Engineer: A phenylalanine on a target loop sits among several side chains of our antibody Fv. The target is an Actinomycetes protein of the polyketide cyclase / dehydrase and lipid transport family.

Target: MVDSTWICARPAVVAAIVADPANWRRWWPELDLEADELRGDKGVRWTVRPTASGESGSMEIWLEPAFDGVVLHYFLRVDAAGDRPMQRRRQTRLTHFHRRRAKGTFWALADQLDPSRTARIGAPR

Starting Fv: VH: QVQLVQSGAEVKKPGASVKVSCKASGYTFNATTMNWVRQAPRQGLEWMGMILPSEGFTRYAQKFKDRVTMTRDTSTSTVYMELSSLRSEDTAVYYCARLSLYSEGREGIFYWGQGTLVTVSS VL: DIVMTQTPLSLSVTPGQPASISCRSSESLLYDDDDTYLYWYLHKPGQPPQLLIYLGSNRASGVPDRFSGSGSGTDFTLKISRVEAEDVGVYYCMQHLYGRATFGGGTKVEIK

A model of the two together, with the target as the first chain:
């Protein structure tokens, strides 16, 4: 699952927020995250450790410096552990859930860091 | 695999407008920027601007900002570039190009459409 | 905008001989003391640009090892150790830092 969000804020400001473990627990309470690379202003890479259901993978935020802000690129891959692939219906539901939460989380961050955002880009999405 | 399929060649008169489409497949359309680059026969490659499809957010090169509009249709995974007040020097091949996804392990790489020839002649 | 200045304008090279193309940026392309956002493309008529080198010195998939990119900060070089017939075309350096892409003026490489 991948997504991108425009955030009108300096890279260092956004980077500090995404690098704070307290935010990870708030944003992703069901994921067991281990940061395996902190990239300064470029973002964070995580290992997603196995869940109780045996799912594991990787997660990443890349902060692309652009114009007067950043494009926040979000990547999440979670696969079934062991020899059996995850059921297609469950994979679809998890992908939809994670996409929806990621978008809501990062839109809220964009609004917080740029209070004029809604007026500048128009009506609610 | 990833594909960017552009609309067909067009012939226009000076003063008209052209709208080129770029339909994306094989990746998550909202996950990265779409760029437009042109190449005129006697000129080099020239970046025209970008759109972030998830937001409809756009930025244009200064040279084109008064004449170019980029839009998208998320239901069809298609971006559009419209260039108005065409001149003979706007004769070029127009490329859409998506920026690489970070999951592809290579930052800042463009993946290109096949190009659309726009000919502006009287 | 970051201006890219590319030299020479053209090269005429005997097959099997080396070629070298220079590119200079008006600002440093090094970001966060990490990656350098400099790219090299080969553009042939009727085809989209073909990526050769990304992030200063990395060869793209399928690009022969006779191509190498080097340089730092604002000065960059593309080298072709032994020019072959399929290497004919126009070479561009490109920067993609801060959301805008800008290209060098191009270097046409021809076989003697």
């Amino acid at each position: 699952m991948v997504d991108s969000t425009w955030i009108c804020a300096r890279p260092a400001v956004v980077a500090a927020i995404v690098a704070d473990p307290a935010n990870w627990r708030r944003w992703w309470p069901e994921l067991d995250l281990e940061a395996d690379e902190l990239r300064g202003d470029k973002g964070v890479r995580w290992t997603v450790r196995p869940t109780a259901s045996g799912e594991s993978g990787s997660m990443e935020i890349w902060l692309e410096p652009a114009f007067d802000g950043v494009v926040l690129h979000y990547f999440l891959r979670v696969d079934a552990a062991g020899d059996r692939p995850m059921q297609r219906r469950r994979q679809t539901r998890l992908t939809h859930f994670h996409r929806r939460r990621a978008k809501g989380t990062f839109w809220a961050l964009a609004d917080q860091l740029d209070p004029s955002r809604t007026a500048r880009i128009g009506a609610p999405r | 695999q990833v594909q960017l399929v552009q609309s067909g060649a067009e012939v226009k008169k000076p003063g008209a407008s052209v709208k080129v489409s770029c339909k994306a497949s094989g990746y998550t359309f909202n996950a990265t920027t779409m760029n437009w680059v042109r190449q005129a026969p006697r000129q080099g490659l020239e970046w025209m601007g970008m759109i972030l499809p998830s937001e409809g957010f756009t930025r244009y090169a200064q040279k084109f900002k008064d004449r170019v509009t980029m839009t998208r249709d998320t239901s069809t995974s298609t971006v559009y570039m419209e260039l108005s007040s065409l001149r003979s020097e706007d004769t070029a091949v127009y490329y859409c190009a998506r920026l690489s996804l970070y999951s592809e392990g290579r930052e800042g790489i463009f993946y290109w459409g096949q190009g659309t020839l726009v000919t502006v002649s009287s | 905008d970051i201006v890219m200045t590319q030299t020479p304008l053209s090269l005429s090279v005997t097959p099997g001989q080396p070629a070298s193309i220079s590119c200079r940026s008006s600002e440093s392309l090094l970001y966060d003391d990490d990656d350098t956002y400099l790219y090299w493309y080969l553009h042939k008529p009727g085809q989209p640009p073909q990526l050769l080198i990304y992030l200063g010195s990395n060869r793209a998939s399928g690009v022969p090892d006779r191509f190498s990119g080097s340089g730092s900060g604002t000065d960059f070089t593309l080298k072709i150790s032994r020019v072959e017939a399929e290497d004919v075309g126009v070479y561009y350096c490109m920067q993609h830092l801060y959301g805008r892409a800008t290209f060098g003026g191009g270097t046409k490489v021809e076989i003697k």

Analyst: Every structure and outcome here is computed, not measured. H: and L: mark the binder's heavy and light chains, each numbered sequentially; target residues have no prefix. The parent sequence is the best design so far.

Engineer: Is predicted binding stronger or weaker with H:E107F?

Analyst: Much weaker. This CDR-H3 glutamate forms salt bridges with R39 and K42 and rests against W62. Phenylalanine cannot pair with those charges, which may explain why no reliable complex emerges.

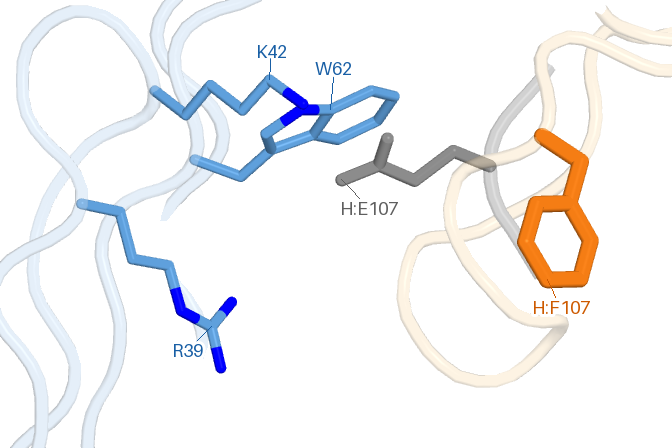
H:E107F near R39, K42 and W62, with the old side chain gray, the new one orange and target residues blue. In every panel, a dashed line is a polar contact in that particular model; the description keeps to bonds found in a majority of the models.

Engineer: Briefly, H:Y102P + L:Y98R and binding?

Analyst: They severely impair predicted binding. H:Y102 hydrogen-bonds to R39, R45 and E60, while L:Y98 pairs with the backbone of P65 and F67. The candidate has no dependable placement, and either mutation could be responsible.

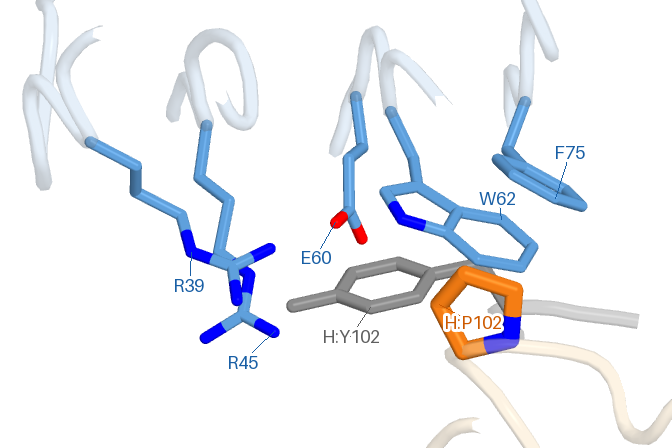
H:Y102P with R39, R45, E60 and W62.

Engineer: How does H:E55D alter recognition?

Analyst: Modelled recognition worsens sharply. In CDR-H2, H:E55 makes a salt bridge to K103 and a hydrogen bond to W107. Aspartate keeps the charge, so its shorter reach probably matters, though the resulting structure is uncertain.

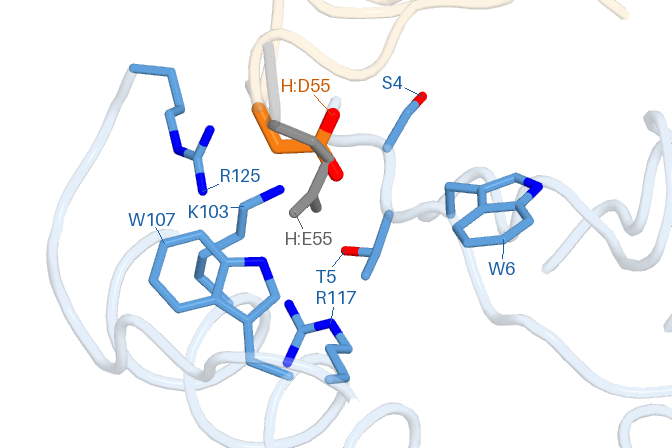
H:E55D with W6, K103 and W107.

Engineer: Does H:L99T + H:S103R give the target a stronger partner?

Analyst: Yes, a stronger predicted partner, and it becomes the parent sequence. Both CDR-H3 positions originally just graze the target. H:R103 now pairs with E60, despite nearby R45, while H:T99 makes no lasting contact. The salt bridge plausibly helps, but neither mutation is tested alone.

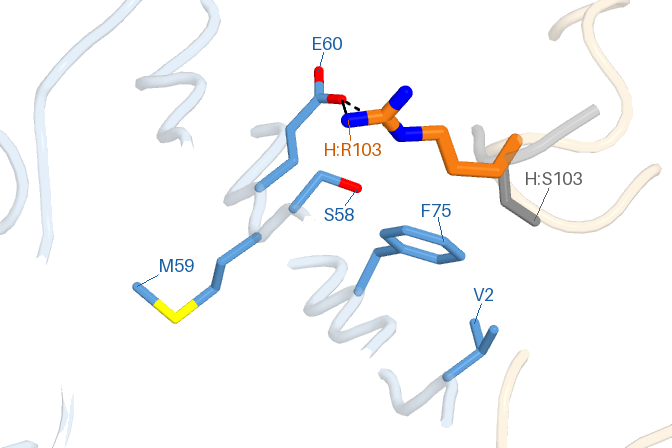
H:S103R with E60 and F75.

Engineer: What does L:Y31S do to binding?

Analyst: It weakens computed binding. The CDR-L1 tyrosine lies against K42 and P65, and little serine holds neither. L:D33 picks up a salt bridge to K42, apparently too little to replace the ring.

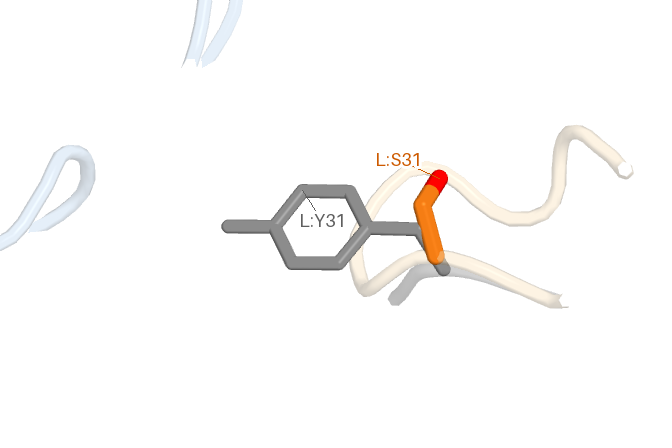
L:Y31S, with the old binder overlaid on the new pose and no target residue close enough to draw.

Engineer: Should H:R103Q + L:D34Y count as a gain-of-binding variant?

Analyst: No, it is predicted to lose heavily. The mutations remove the charges that pair H:R103 with E60 and L:D34 with K42. No trustworthy complex remains, and their separate costs are unknown.

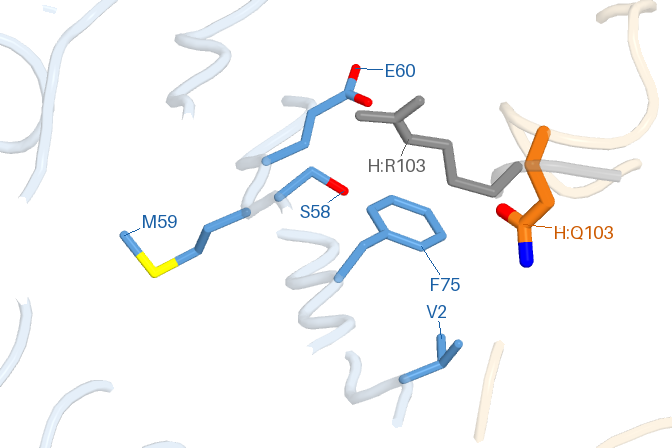
H:R103Q with E60 and F75.

Engineer: Stronger or weaker for H:M50I + H:S54G?

Analyst: Weaker, in the prediction. In CDR-H2, isoleucine still meets F67 as methionine does, but glycine lacks the hydroxyl that bonds to the S4 backbone. That is the visible loss, although altered packing could also contribute.

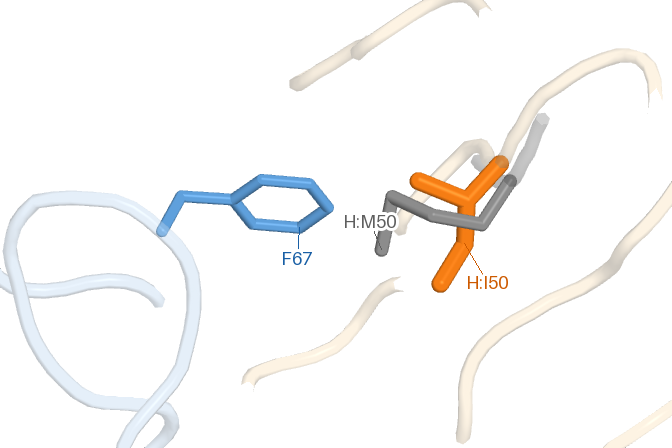
H:M50I with F67.

Engineer: In short, H:R59G + L:D35Q and binding?

Analyst: They greatly impair modelled binding. H:R59 lies against F67 and pairs with D68; glycine only brushes F67. L:Q35 loses the salt bridge to K42, and the bridges from L:D34 to K42 and H:E55 to K103 vanish too. The damage seems spread across several charge pairs.

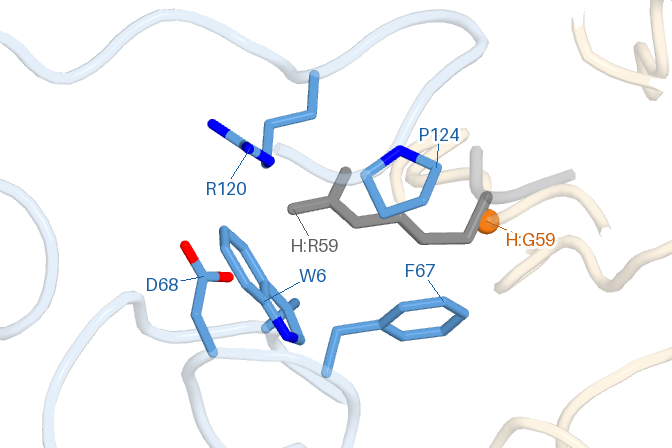
H:R59G with W6, F67 and D68.

Engineer: How does recognition change with H:L52I + H:E107F?

Analyst: Predicted recognition improves, and both mutations enter the parent sequence. H:I52 keeps W6 and V71 and adds S4. H:F107 stays against W62 but gives up the K42 salt bridge, and H:E55 loses its bridge to K103.

The earlier failure of H:E107F suggests that context matters. Here the glutamate already lacks its R39 pairing, so replacing it may cost less, or H:I52 may compensate.

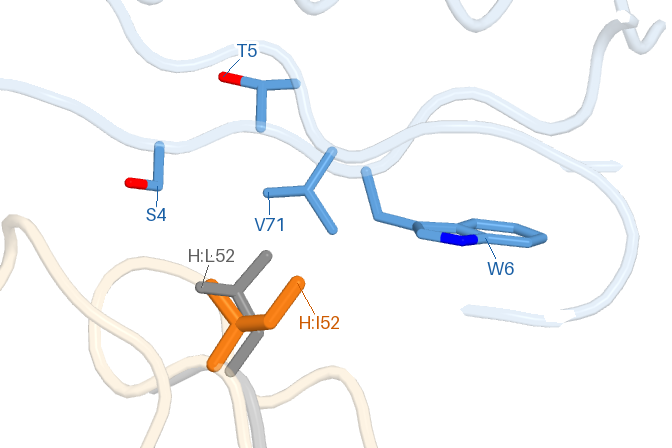
H:L52I with S4, W6 and V71.

Engineer: Does L:D32S make a stronger partner than the parent sequence?

Analyst: No, a far weaker one is predicted. Serine swaps a like-charge encounter with D41 for a hydrogen bond, which looks attractive locally. However, its CDR-L1 neighbour L:D34 loses both packing and charge pairing with K42, which may outweigh that benefit.

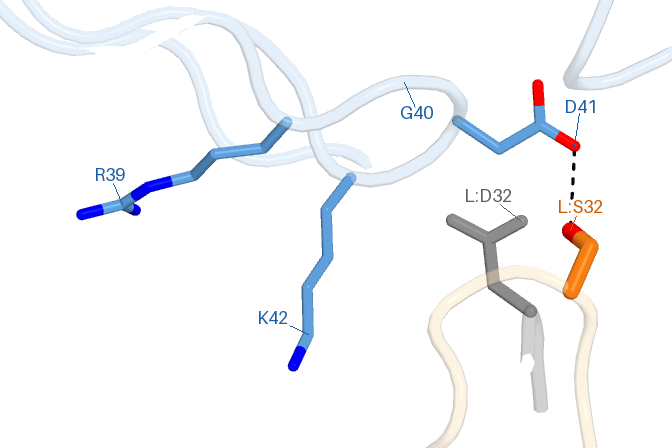
L:D32S with D41 and K42.

Engineer: What does L:H96K do to binding?

Analyst: It strengthens predicted binding and joins the parent sequence. The CDR-L3 histidine has no persistent contact, whereas the longer, positive lysine reaches E64. The binder also shifts: H:S54 bonds to D3 and H:E55 regains K103, while H:R103 loses its E60 bridge. The gain may reflect both the new pair and the repositioning.

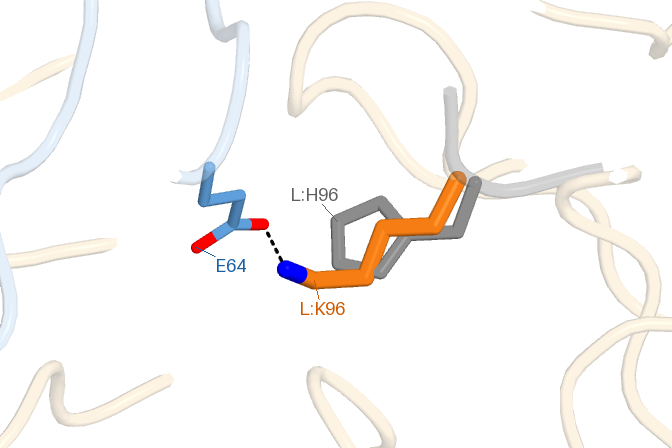
L:H96K with E64.

Engineer: Is H:S54G + H:R106Y a gain-of-binding variant?

Analyst: No, computed binding drops steeply. Glycine forfeits hydrogen bonds to D3, K103 and the S4 backbone, and the neighbouring H:E55 bridge breaks. In CDR-H3, tyrosine keeps the W62 contact and removes a positive charge near K42. The serine thus looks the likelier loss, though it is not isolated.

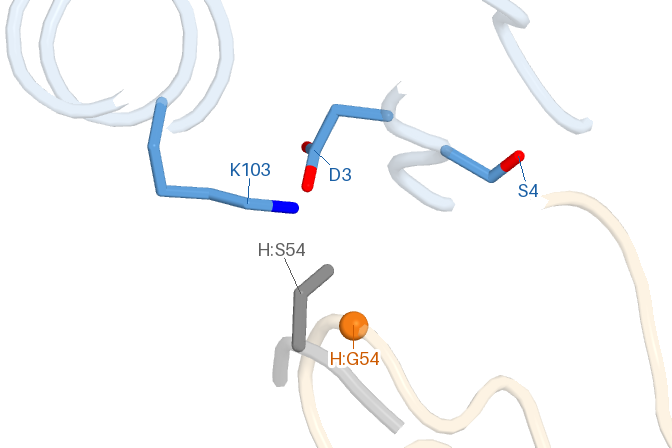
H:S54G with D3, S4 and K103.

Engineer: Which word fits H:E55D + L:R100P, stronger or weaker?

Analyst: Weaker, as modelled. H:D55 still bonds to the W6 backbone and touches W107, but lacks the K103 bridge and the W107 hydrogen bond. Proline in CDR-L3 retains contact with F67, yet H:F57 and L:Y98 lose their packing and backbone bond there. Either region could account for the decline.

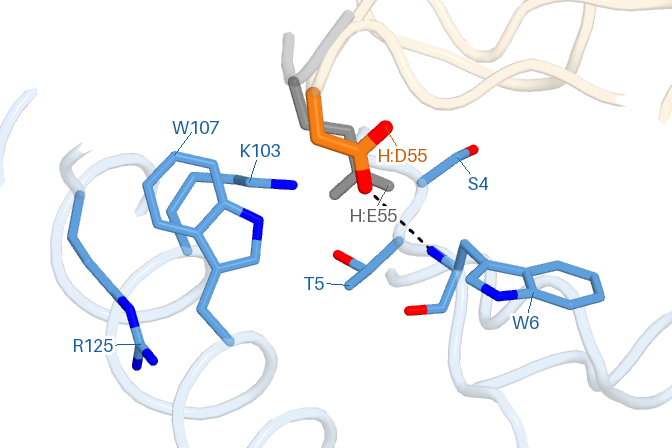
H:E55D with T5, W6, K103 and W107.

Engineer: Briefly, H:E55D + H:Y102P and binding?

Analyst: They impair expected binding. Aspartate again loses those polar links to K103 and W107. H:Y102 by now rests only on F75, and proline keeps that while adding W62. Elsewhere, H:L101 leaves H73 and H:F57 leaves F67; new CDR-H1 contacts with V2 and S4 apparently cannot compensate.

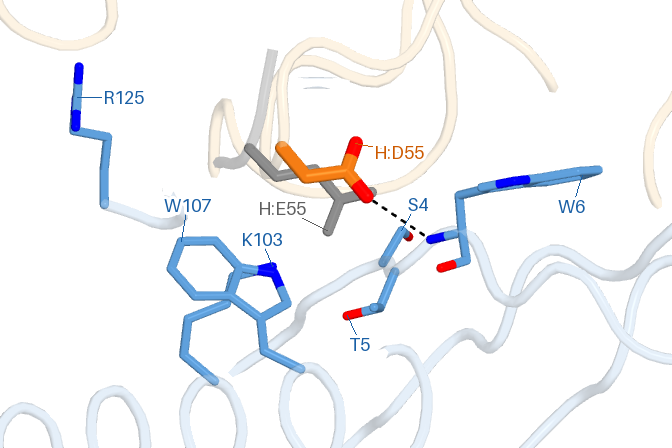
H:E55D with S4, W6, K103 and W107.

Engineer: How does H:T33L + H:F57L affect recognition?

Analyst: Predicted recognition becomes much worse. The CDR-H1 position is marginal with either side chain. H:L57 keeps W6 but misses F67, suggesting that the aromatic ring helps span both. H:S54 also loses D3, and H:E55 its packing against W107. Neither mutation can be blamed alone.

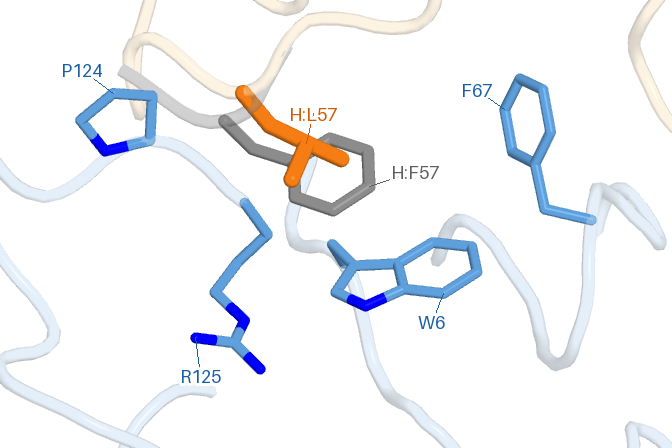
H:F57L with W6 and F67.

Engineer: Does H:F107Y + L:D34E offer the target a stronger partner?

Analyst: No, a weaker one by prediction. Tyrosine keeps E64 and H73 but trades W62 packing for a hydrogen bond to the L63 backbone. L:E34 preserves the K42 bridge and adds packing. Losing W62 may matter, but the contacts do not clearly explain this result.

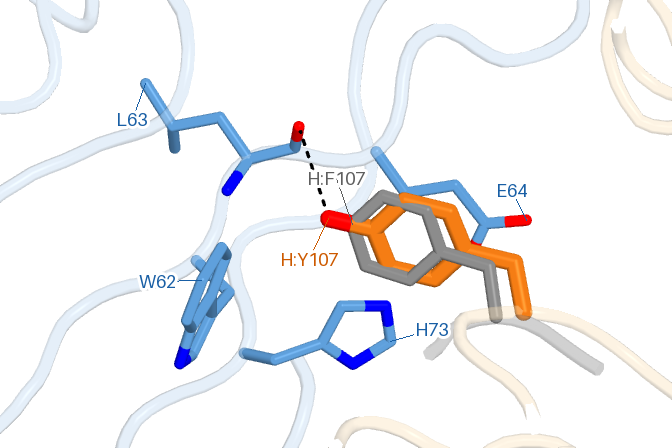
H:F107Y with W62, L63, E64 and H73.

Engineer: Which candidate is best overall?

Analyst: The one carrying H:L52I + H:L99T + H:S103R + H:E107F + L:H96K. Its interface is confidently modelled, and its predicted binding is far better than that of the starting Fv.

Sequence: VH: QVQLVQSGAEVKKPGASVKVSCKASGYTFNATTMNWVRQAPRQGLEWMGMIIPSEGFTRYAQKFKDRVTMTRDTSTSTVYMELSSLRSEDTAVYYCARTSLYREGRFGIFYWGQGTLVTVSS VL: DIVMTQTPLSLSVTPGQPASISCRSSESLLYDDDDTYLYWYLHKPGQPPQLLIYLGSNRASGVPDRFSGSGSGTDFTLKISRVEAEDVGVYYCMQKLYGRATFGGGTKVEIK

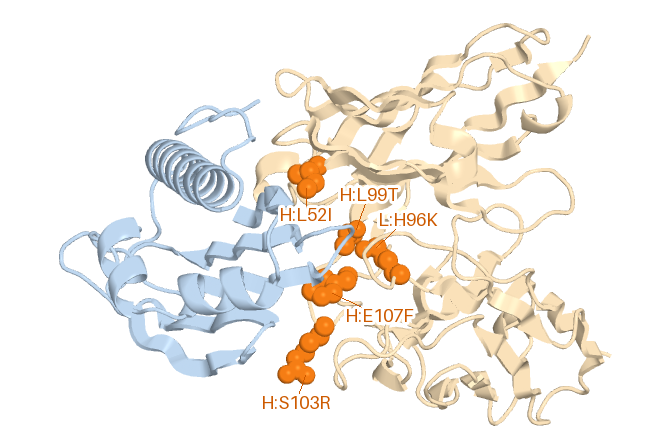
The whole final complex, with the target pale blue, the binder pale orange and side chains that differ from the start as orange spheres.

Engineer: What does this target want from a binder?

Analyst: The predictions favor enclosing F67 with long or aromatic side chains, as H:M50, H:F57, H:R59 and L:R100 do, while L:Y98 bonds to its backbone. They also favor hydrophobic H:I52 against W6 and V71, the L:Y31 ring on P65 and, in this background, H:F107 across W62, E64 and H73.

Around that packing they favor complementary charges: L:K96 for E64, H:R59 for D68, and L:D34 and L:D35 for K42. In CDR-H2 they prefer a hydroxyl at H:S54 and the full reach of H:E55 toward K103 and W107.

They disfavor candidates that shorten those two residues, strip the F67 contacts or detach L:D34 from K42, although many such mutations are seen only in pairs. Even relieving an apparent repulsion, as at L:D32, can lower predicted binding, so judge each mutation together with its neighbours.